# Replacing residues in a nanobody against a Ciona UPAR/Ly6 protein

The target is a UPAR/Ly6 domain-containing protein from Ciona intestinalis, or possibly one domain of it: MYLNYFVRPPRRGLRCLVCYKARSHEECEATGTIKRCLRNEQQCATDIRTLNWGRKEITKYCKQEAACLNERKQNPVDCRNNGPNKLCRCCCGSDLCNMDATLCTGSI

The starting binder is a 115-residue nanobody (VHH): QVQLQESGGGLVQPGGSLRLSCAASGSVSSIFKMGWYRQPPGKQREWVATILSSGSTFYADSVKGRFAISRDNAKNTVYLQMNDLKPEDTAVYYCNAATIRGESWGQGTQVTVSS

This is the structural model for those sequences.
Amino acid sequence: MYLNYFVRPPRRGLRCLVCYKARSHEECEATGTIKRCLRNEQQCATDIRTLNWGRKEITKYCKQEAACLNERKQNPVDCRNNGPNKLCRCCCGSDLCNMDATLCTGSI
Amino acid sequence: QVQLQESGGGLVQPGGSLRLSCAASGSVSSIFKMGWYRQPPGKQREWVATILSSGSTFYADSVKGRFAISRDNAKNTVYLQMNDLKPEDTAVYYCNAATIRGESWGQGTQVTVSS
Repeated sequence: MYLNYFVRPPRRGLRCLVCYKARSHEECEATGTIKRCLRNEQQCATDIRTLNWGRKEITKYCKQEAACLNERKQNPVDCRNNGPNKLCRCCCGSDLCNMDATLCTGSI
Repeated sequence: QVQLQESGGGLVQPGGSLRLSCAASGSVSSIFKMGWYRQPPGKQREWVATILSSGSTFYADSVKGRFAISRDNAKNTVYLQMNDLKPEDTAVYYCNAATIRGESWGQGTQVTVSS
């Protein structure tokens, strides 16, 4: 079932914003780059980690759909924790979709 | 397509200042950020500063407080004001503009900080 449930990629592959450990979505946009994903990467990802004193680390990248589905099962525990260990992992399947700052707000 | 032309590089003593300019032409309405990168001798290109279309500015830690990026919308030109220059700022400085279809790079301008 899962393997037959792919989002159709654009003709030239899905594009995602890519950045590493940015402190905000704006900083991710400023320091990041738009990359065309590998053929087996059908999702754009946004990971938001809450650190000590409420600081955030935001990482965006291309990701395999299977990994996204696996990690969605972990969000009820990992993304709903209050404190410095909160990690929200979100995926979307349309071109450049992880440029949207509302994608992974951390509210459930 | 976006074309970029840098200017303002040169030789300067430690503690001195330079202002780099980058004029953009072509499909400039599609640019969502512009910025500066630099390549020190024998090293990989590294990010320096970015200005977003919103006007928000961002800097590498090594240049914070010394460098300032700004934009003149009427001229489609971004500037990098570099103050308190140090020998480690010696590099070829490249202007970069990004659109959702790709990036454009200038040819670079040499900045040398030396006694």

Residues are numbered sequentially along each chain, not by an antibody scheme. The site centers on a helical stretch of the target holding E26, E27, E29, A30 and T31. Around it lie R15, T33 and I34 in strands, R23, G32 and L96 in loops, and the helical M99. The binder meets this surface with all three CDRs and part of its framework.

All structures and effects on binding described here are computed, not measured. Each trial is built on and compared with the parent, the best design so far.

## Trial 1: F32->Y and R101->Y

Predicted affinity for the target improves after F32->Y and R101->Y. In CDR1, Y32 rests against target E29, I34 and M99, as phenylalanine does. In CDR3, position 101 only grazes target R15 with either side chain. Keeping a ring at 32 while removing a positive charge near R15 is chemically sensible, but neither replacement can be credited alone. The pair enters the parent.

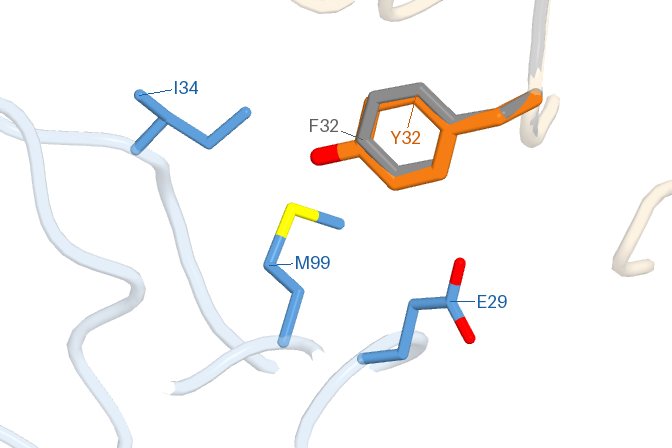
F32->Y beside target E29, I34 and M99, with the old side chain gray, the new one orange and target residues blue. Each close-up shows one of several predicted models, with close polar atoms joined by dashes; the text follows the consensus of the predictions, so the two can differ.

## Trial 2: T50->Q

With T50->Q, modelled binding goes down. Both side chains at this CDR2 position lie against target A30, so no lost contact explains the drop. Compact threonine may simply fit there better than long, flexible glutamine. T50 stays.

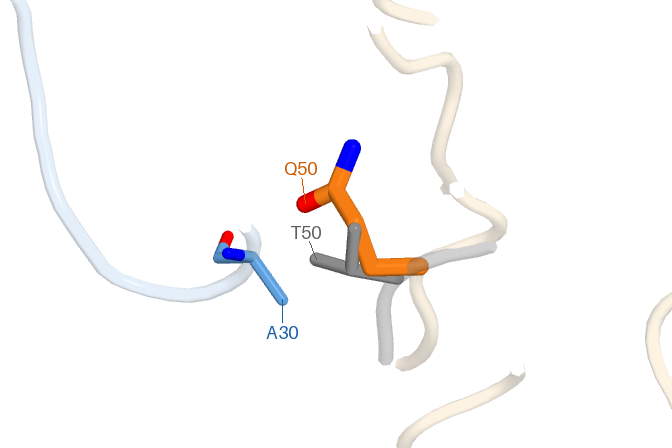
T50->Q and target A30.

## Trial 3: E103->D

The E103->D variant is predicted to bind on par with the parent. This CDR3 glutamate only brushes target T33, and the shorter aspartate has no lasting contact. So marginal a contact apparently matters little, and the parent is unchanged.

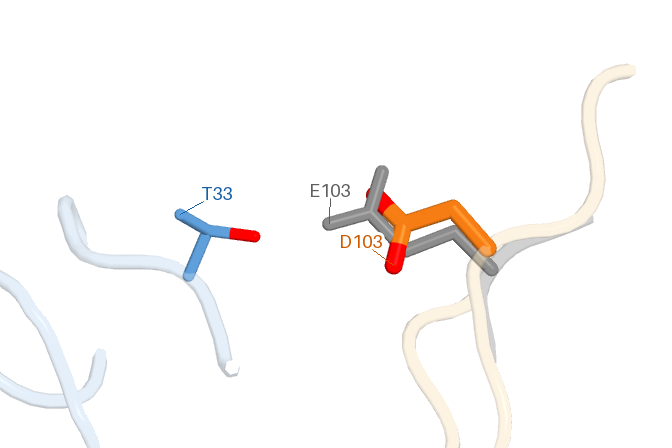
E103->D and target T33.

## Trial 4: S56->F

The calculation estimates that S56->F leaves binding about the same. In CDR2, serine's hydrogen bond to target E26 gives way to a ring leaning on that residue, and binder S54 also loses its bond to E26. Either the ring compensates or these bonds are worth little. The replacement is not kept.

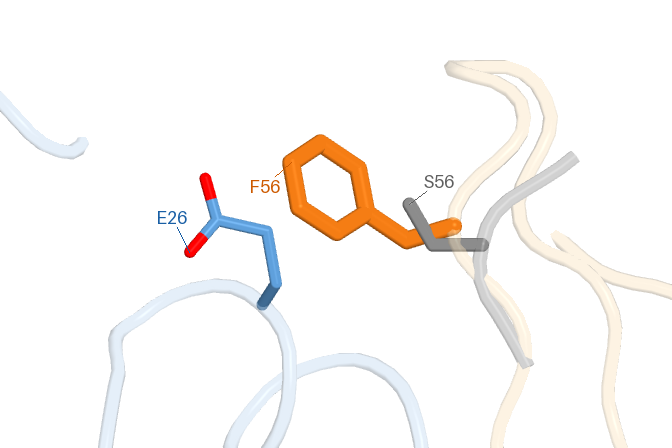
S56->F and target E26.

## Trial 5: G102->E

G102->E in the binder is expected to raise affinity for the target. Neither residue at this CDR3 position makes consistent contact with the target, so contacts do not explain the gain. Replacing glycine might restrain the loop, or the added charge might act at a distance. E102 joins the parent.

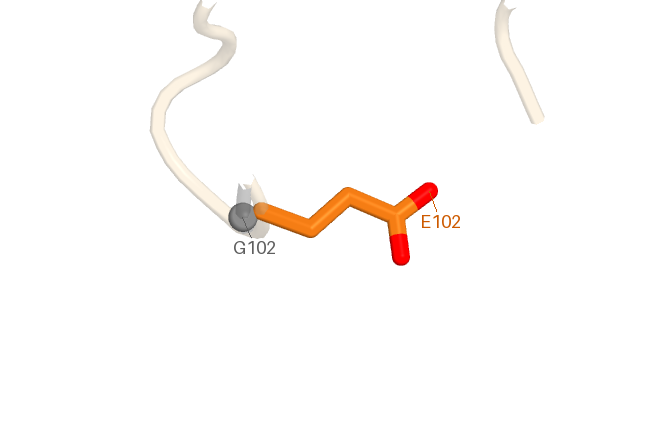
G102->E, with no target residue close enough to be drawn.

## Trial 6: F58->S

The F58->S variant's predicted grip on the target is far looser than before. In CDR2, F58 covers target E26, E27 and A30, which serine hardly reaches. Binder S56 loses its hydrogen bond to E26, while framework D61 gains a salt bridge to target R23. The new bridge apparently cannot make up for the lost nonpolar cover on the helix. F58 stays.

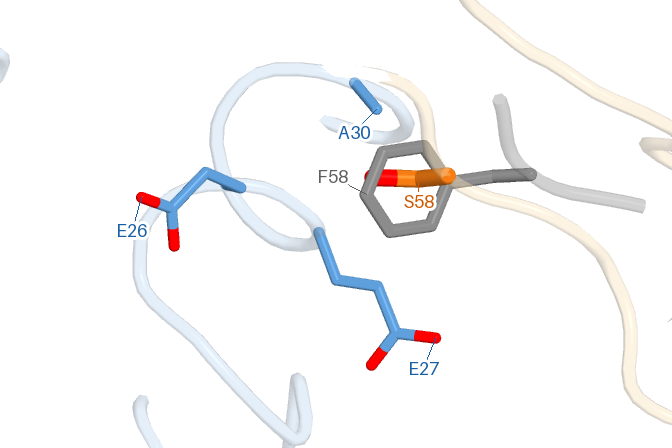
F58->S and target E26, E27 and A30.

## Trial 7: S54->G

Computed affinity is essentially unchanged after S54->G. Glycine gives up the CDR2 serine's hydrogen bond to target E26 and adds nothing in its place. The bond seems dispensable, perhaps because water can satisfy the glutamate equally well. The parent keeps S54.

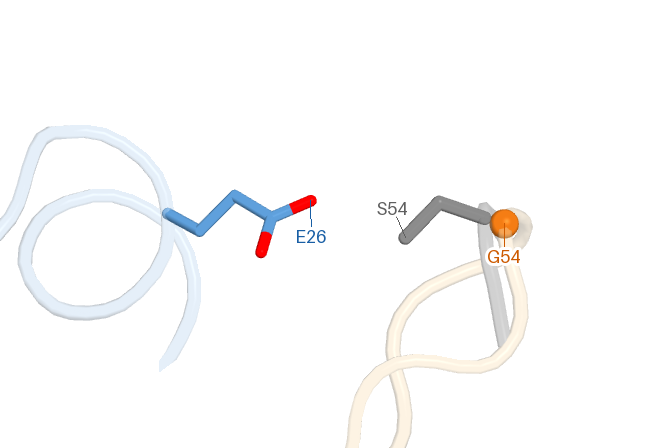
S54->G and target E26.

## Trial 8: K33->R and F58->V

With K33->R and F58->V together, predicted binding stays put. In CDR1, arginine repeats lysine's hydrogen bonds to the backbone of target E29, A30 and G32, and its contact with A30. V58 meets the same helix residues as F58. The salt bridge from binder D61 to target R23 appears, while hydrogen bonds from binder S56 to target E26 and binder E103 to target T33 disappear. A level result could mean two neutral replacements or two that cancel. The pair is not adopted.

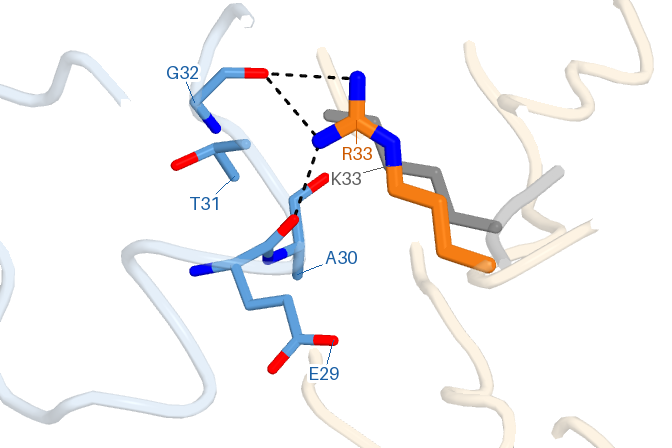
K33->R and target E29, A30, T31 and G32.

## Trial 9: L52->R and S54->F

The variant with L52->R and S54->F is predicted to bind far more weakly than the parent. It cannot be placed reliably on the target, so its contacts are unknown. In the parent, L52 nestles against target E26, E29 and A30, and S54 hydrogen-bonds to E26. Arginine may fit leucine's place poorly despite the nearby acids, or the added ring may crowd CDR2. The trial cannot separate the two, and both are discarded.

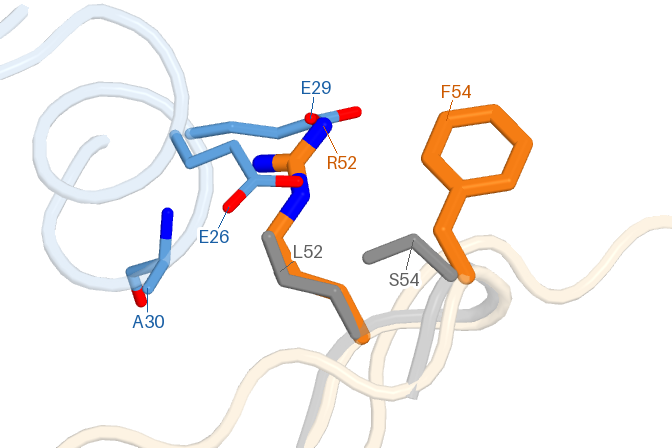
The L52->R and S54->F variant laid onto the parent's pose, with target E26, E29 and A30.

## Trial 10: K33->R and S56->A

The calculation estimates that K33->R with S56->A diminishes binding. R33 again retains lysine's backbone bonds. A56 cannot hydrogen-bond to target E26 and scarcely contacts it, and binder E103 loses its bond to target T33. Either replacement could be responsible on this evidence, and the parent stands.

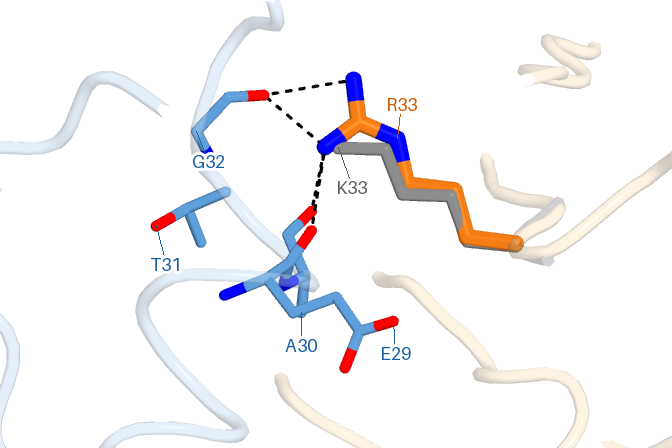
K33->R beside target E29, A30, T31 and G32.

## Trial 11: F58->Y

F58->Y is expected to lower affinity for the target. Tyrosine keeps the contacts with target E26, E27 and A30 and adds a hydrogen bond to E26, while binder E103 loses its bond to target T33. An extra hydrogen bond need not be a gain: the hydroxyl may cost more in crowding or lost hydration than it returns. Tyrosine is not kept.

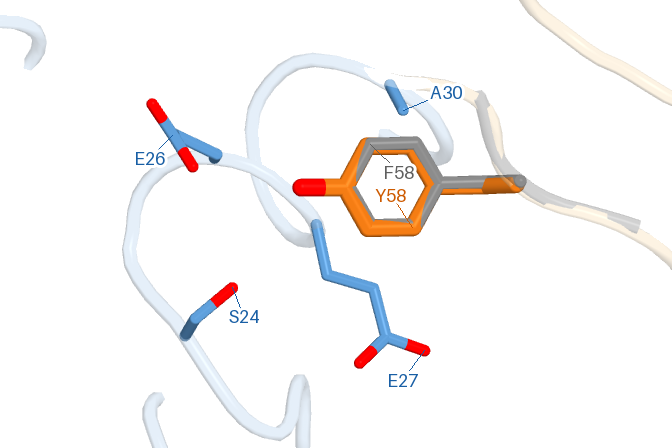
F58->Y and target S24, E26, E27 and A30.

## Trial 12: S56->A

The S56->A variant's modelled grip is about as tight as before. Alanine drops the hydrogen bond to target E26, which again looks optional. Since this replacement is neutral alone, the decline in trial 10 probably comes from K33->R, whose broader charged group may fit the target backbone less well. The parent is unchanged.

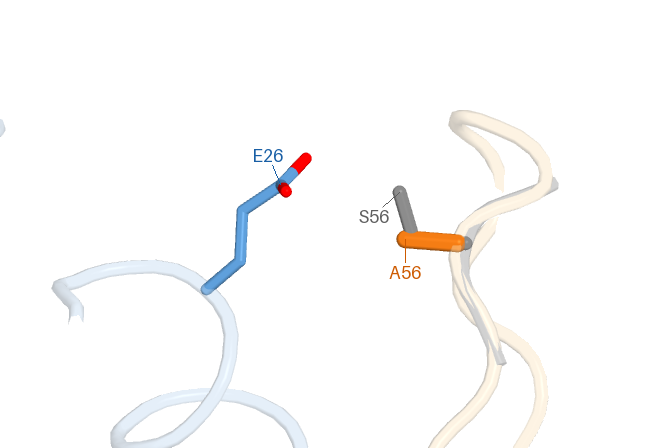
S56->A and target E26.

## Trial 13: F58->V

Predicted affinity improves after F58->V. Valine still sits against target E26, E27 and A30, and binder D61 gains its salt bridge to target R23. The hydrogen bonds from binder S56 and E103 are lost. The bridge also forms with serine at 58, so a smaller residue may let the framework approach, with valine preserving the nonpolar contact that serine loses. This result also suggests that K33->R cancels the benefit in trial 8. V58 enters the parent.

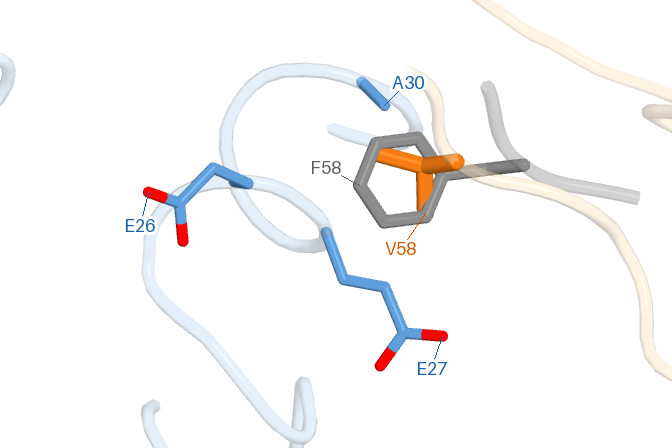
F58->V and target E26, E27 and A30.

## Trial 14: V58->R

With V58->R, computed binding falls sharply, and no trustworthy bound arrangement emerges. Target E26 and E27 might seem to invite a positive charge, but valine's contact with them and A30 is nonpolar. Arginine is probably too long and too polar for that role. V58 stays.

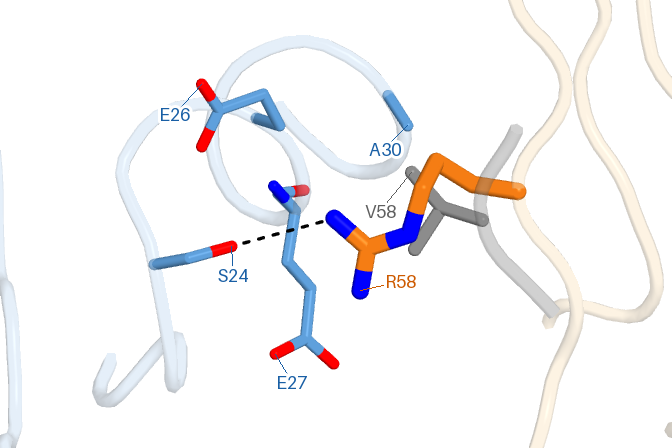
V58->R and target S24, E26, E27 and A30.

## Trial 15: I100->F

The I100->F variant is predicted to bind about as well as the parent. This CDR3 position keeps its backbone hydrogen bond to target R15 and its contacts with I34 and L96. The ring also reaches target M99, and binder Y101 settles against R15. The hydrophobic patch seems to accept either side chain without rewarding the extra contact. I100 is retained.

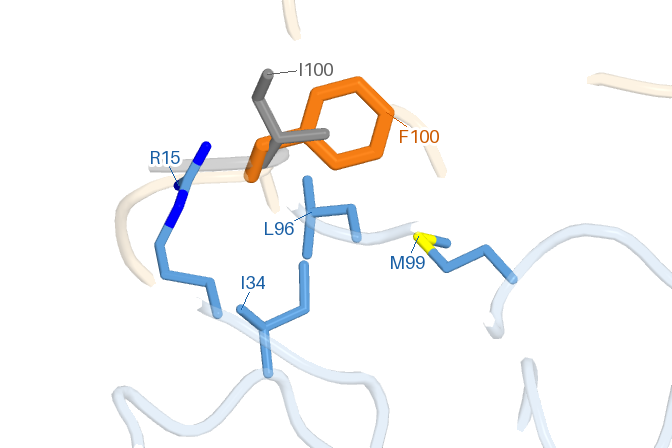
I100->F and target R15, I34, L96 and M99.

## Trial 16: Y32->K and T50->L

The calculation estimates that Y32->K with T50->L greatly diminishes binding, and the variant's position on the target is uncertain. Lysine puts a charge where the parent's ring meets target E29, I34 and M99, and leucine adds bulk where threonine meets A30. Either could be disruptive, and neither is carried forward.

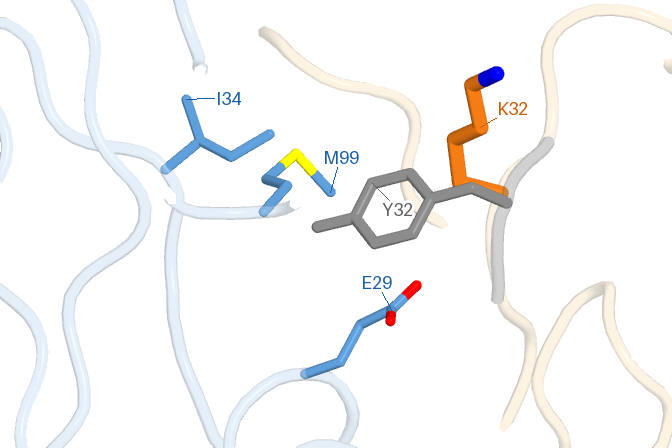
Y32->K in the variant laid onto the parent's pose, with target E29, I34 and M99.

## Trial 17: Y32->H

Y32->H is expected to lower affinity for the target. Histidine only skims target E29, I34 and M99, where tyrosine makes full contact. Its smaller, more polar ring probably covers this largely hydrophobic surface less well. Y32 stays.

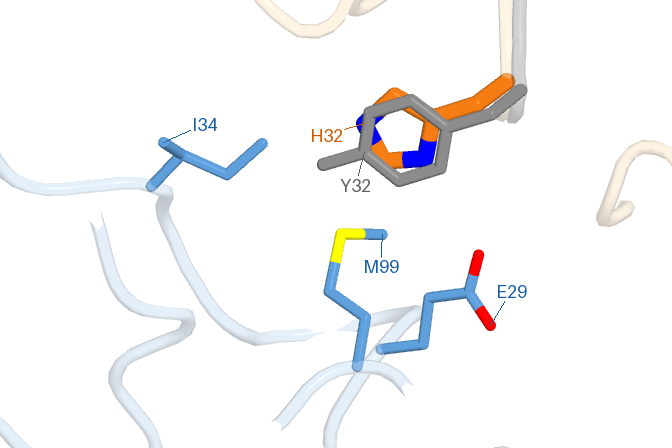
Y32->H and target E29, I34 and M99.

## Trial 18: K33->V

The K33->V variant's predicted grip is far looser than before, with no dependable placement on the target. Valine's side chain cannot donate the hydrogen bonds that lysine makes to the backbone of target E29, A30 and G32. Exposed carbonyls at a helix end suit a positive group, so lysine likely serves as an anchor. K33 stays.

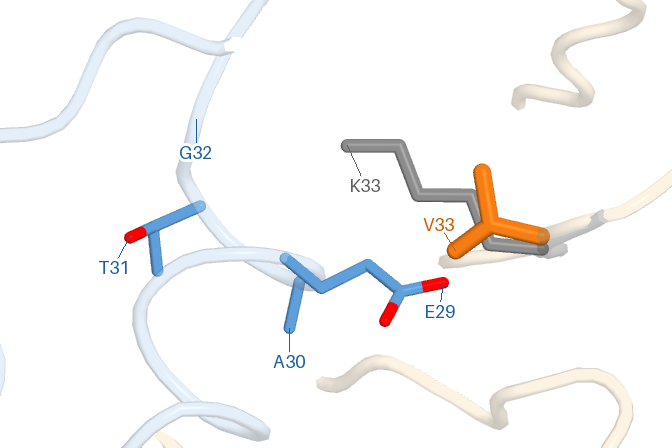
K33->V laid onto the parent's pose, with target E29, A30, T31 and G32.

## The resulting design

The best design is the trial 13 variant: QVQLQESGGGLVQPGGSLRLSCAASGSVSSIYKMGWYRQPPGKQREWVATILSSGSTVYADSVKGRFAISRDNAKNTVYLQMNDLKPEDTAVYYCNAATIYEESWGQGTQVTVSS

It carries F32->Y, F58->V, R101->Y and G102->E. It is predicted to bind far better than the starting nanobody, though its modelled interface is only moderately certain.

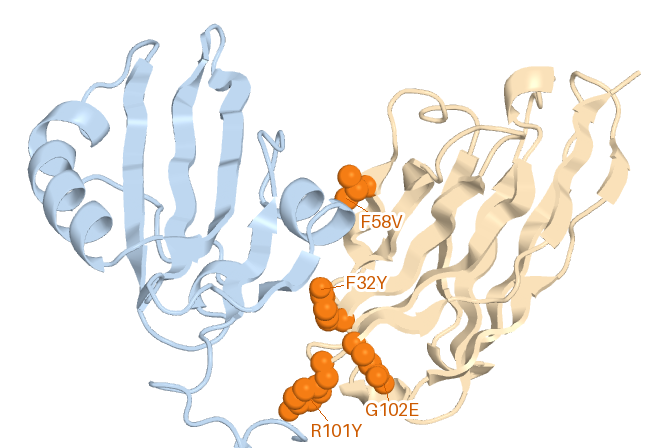
The whole final complex, with the target pale blue, the binder pale orange and side chains that differ from the start as orange spheres.

## What this target wants from a binder

The predictions favor a close fit around target A30, anchored by binder K33 bonding to the neighboring backbone. Arginine appears to be a poorer substitute, and valine a far poorer one. Binder T50, L52 and V58 surround this part of the helix, with framework W47 against target T31. Position 50 prefers threonine to glutamine. Position 58 does best with a compact hydrophobic side chain, which comes with a salt bridge from binder D61 to target R23.

On the target's I34, L96 and M99 patch, the predictions favor tyrosine over histidine at binder position 32, and accept isoleucine or phenylalanine at 100. Y101 and E102 belong to the favored CDR3, although Y101 is never tested alone and E102 has no lasting target contact.

The predictions give little reason to chase hydrogen bonds to target E26: those from binder positions 54 and 56 appear dispensable, and adding one from 58 does not help. They also argue against answering the acidic helix with positive charge in place of hydrophobic contact. Every variant that does so, at binder position 32, 52 or 58, fares far worse, though only the replacement at 58 is tested alone.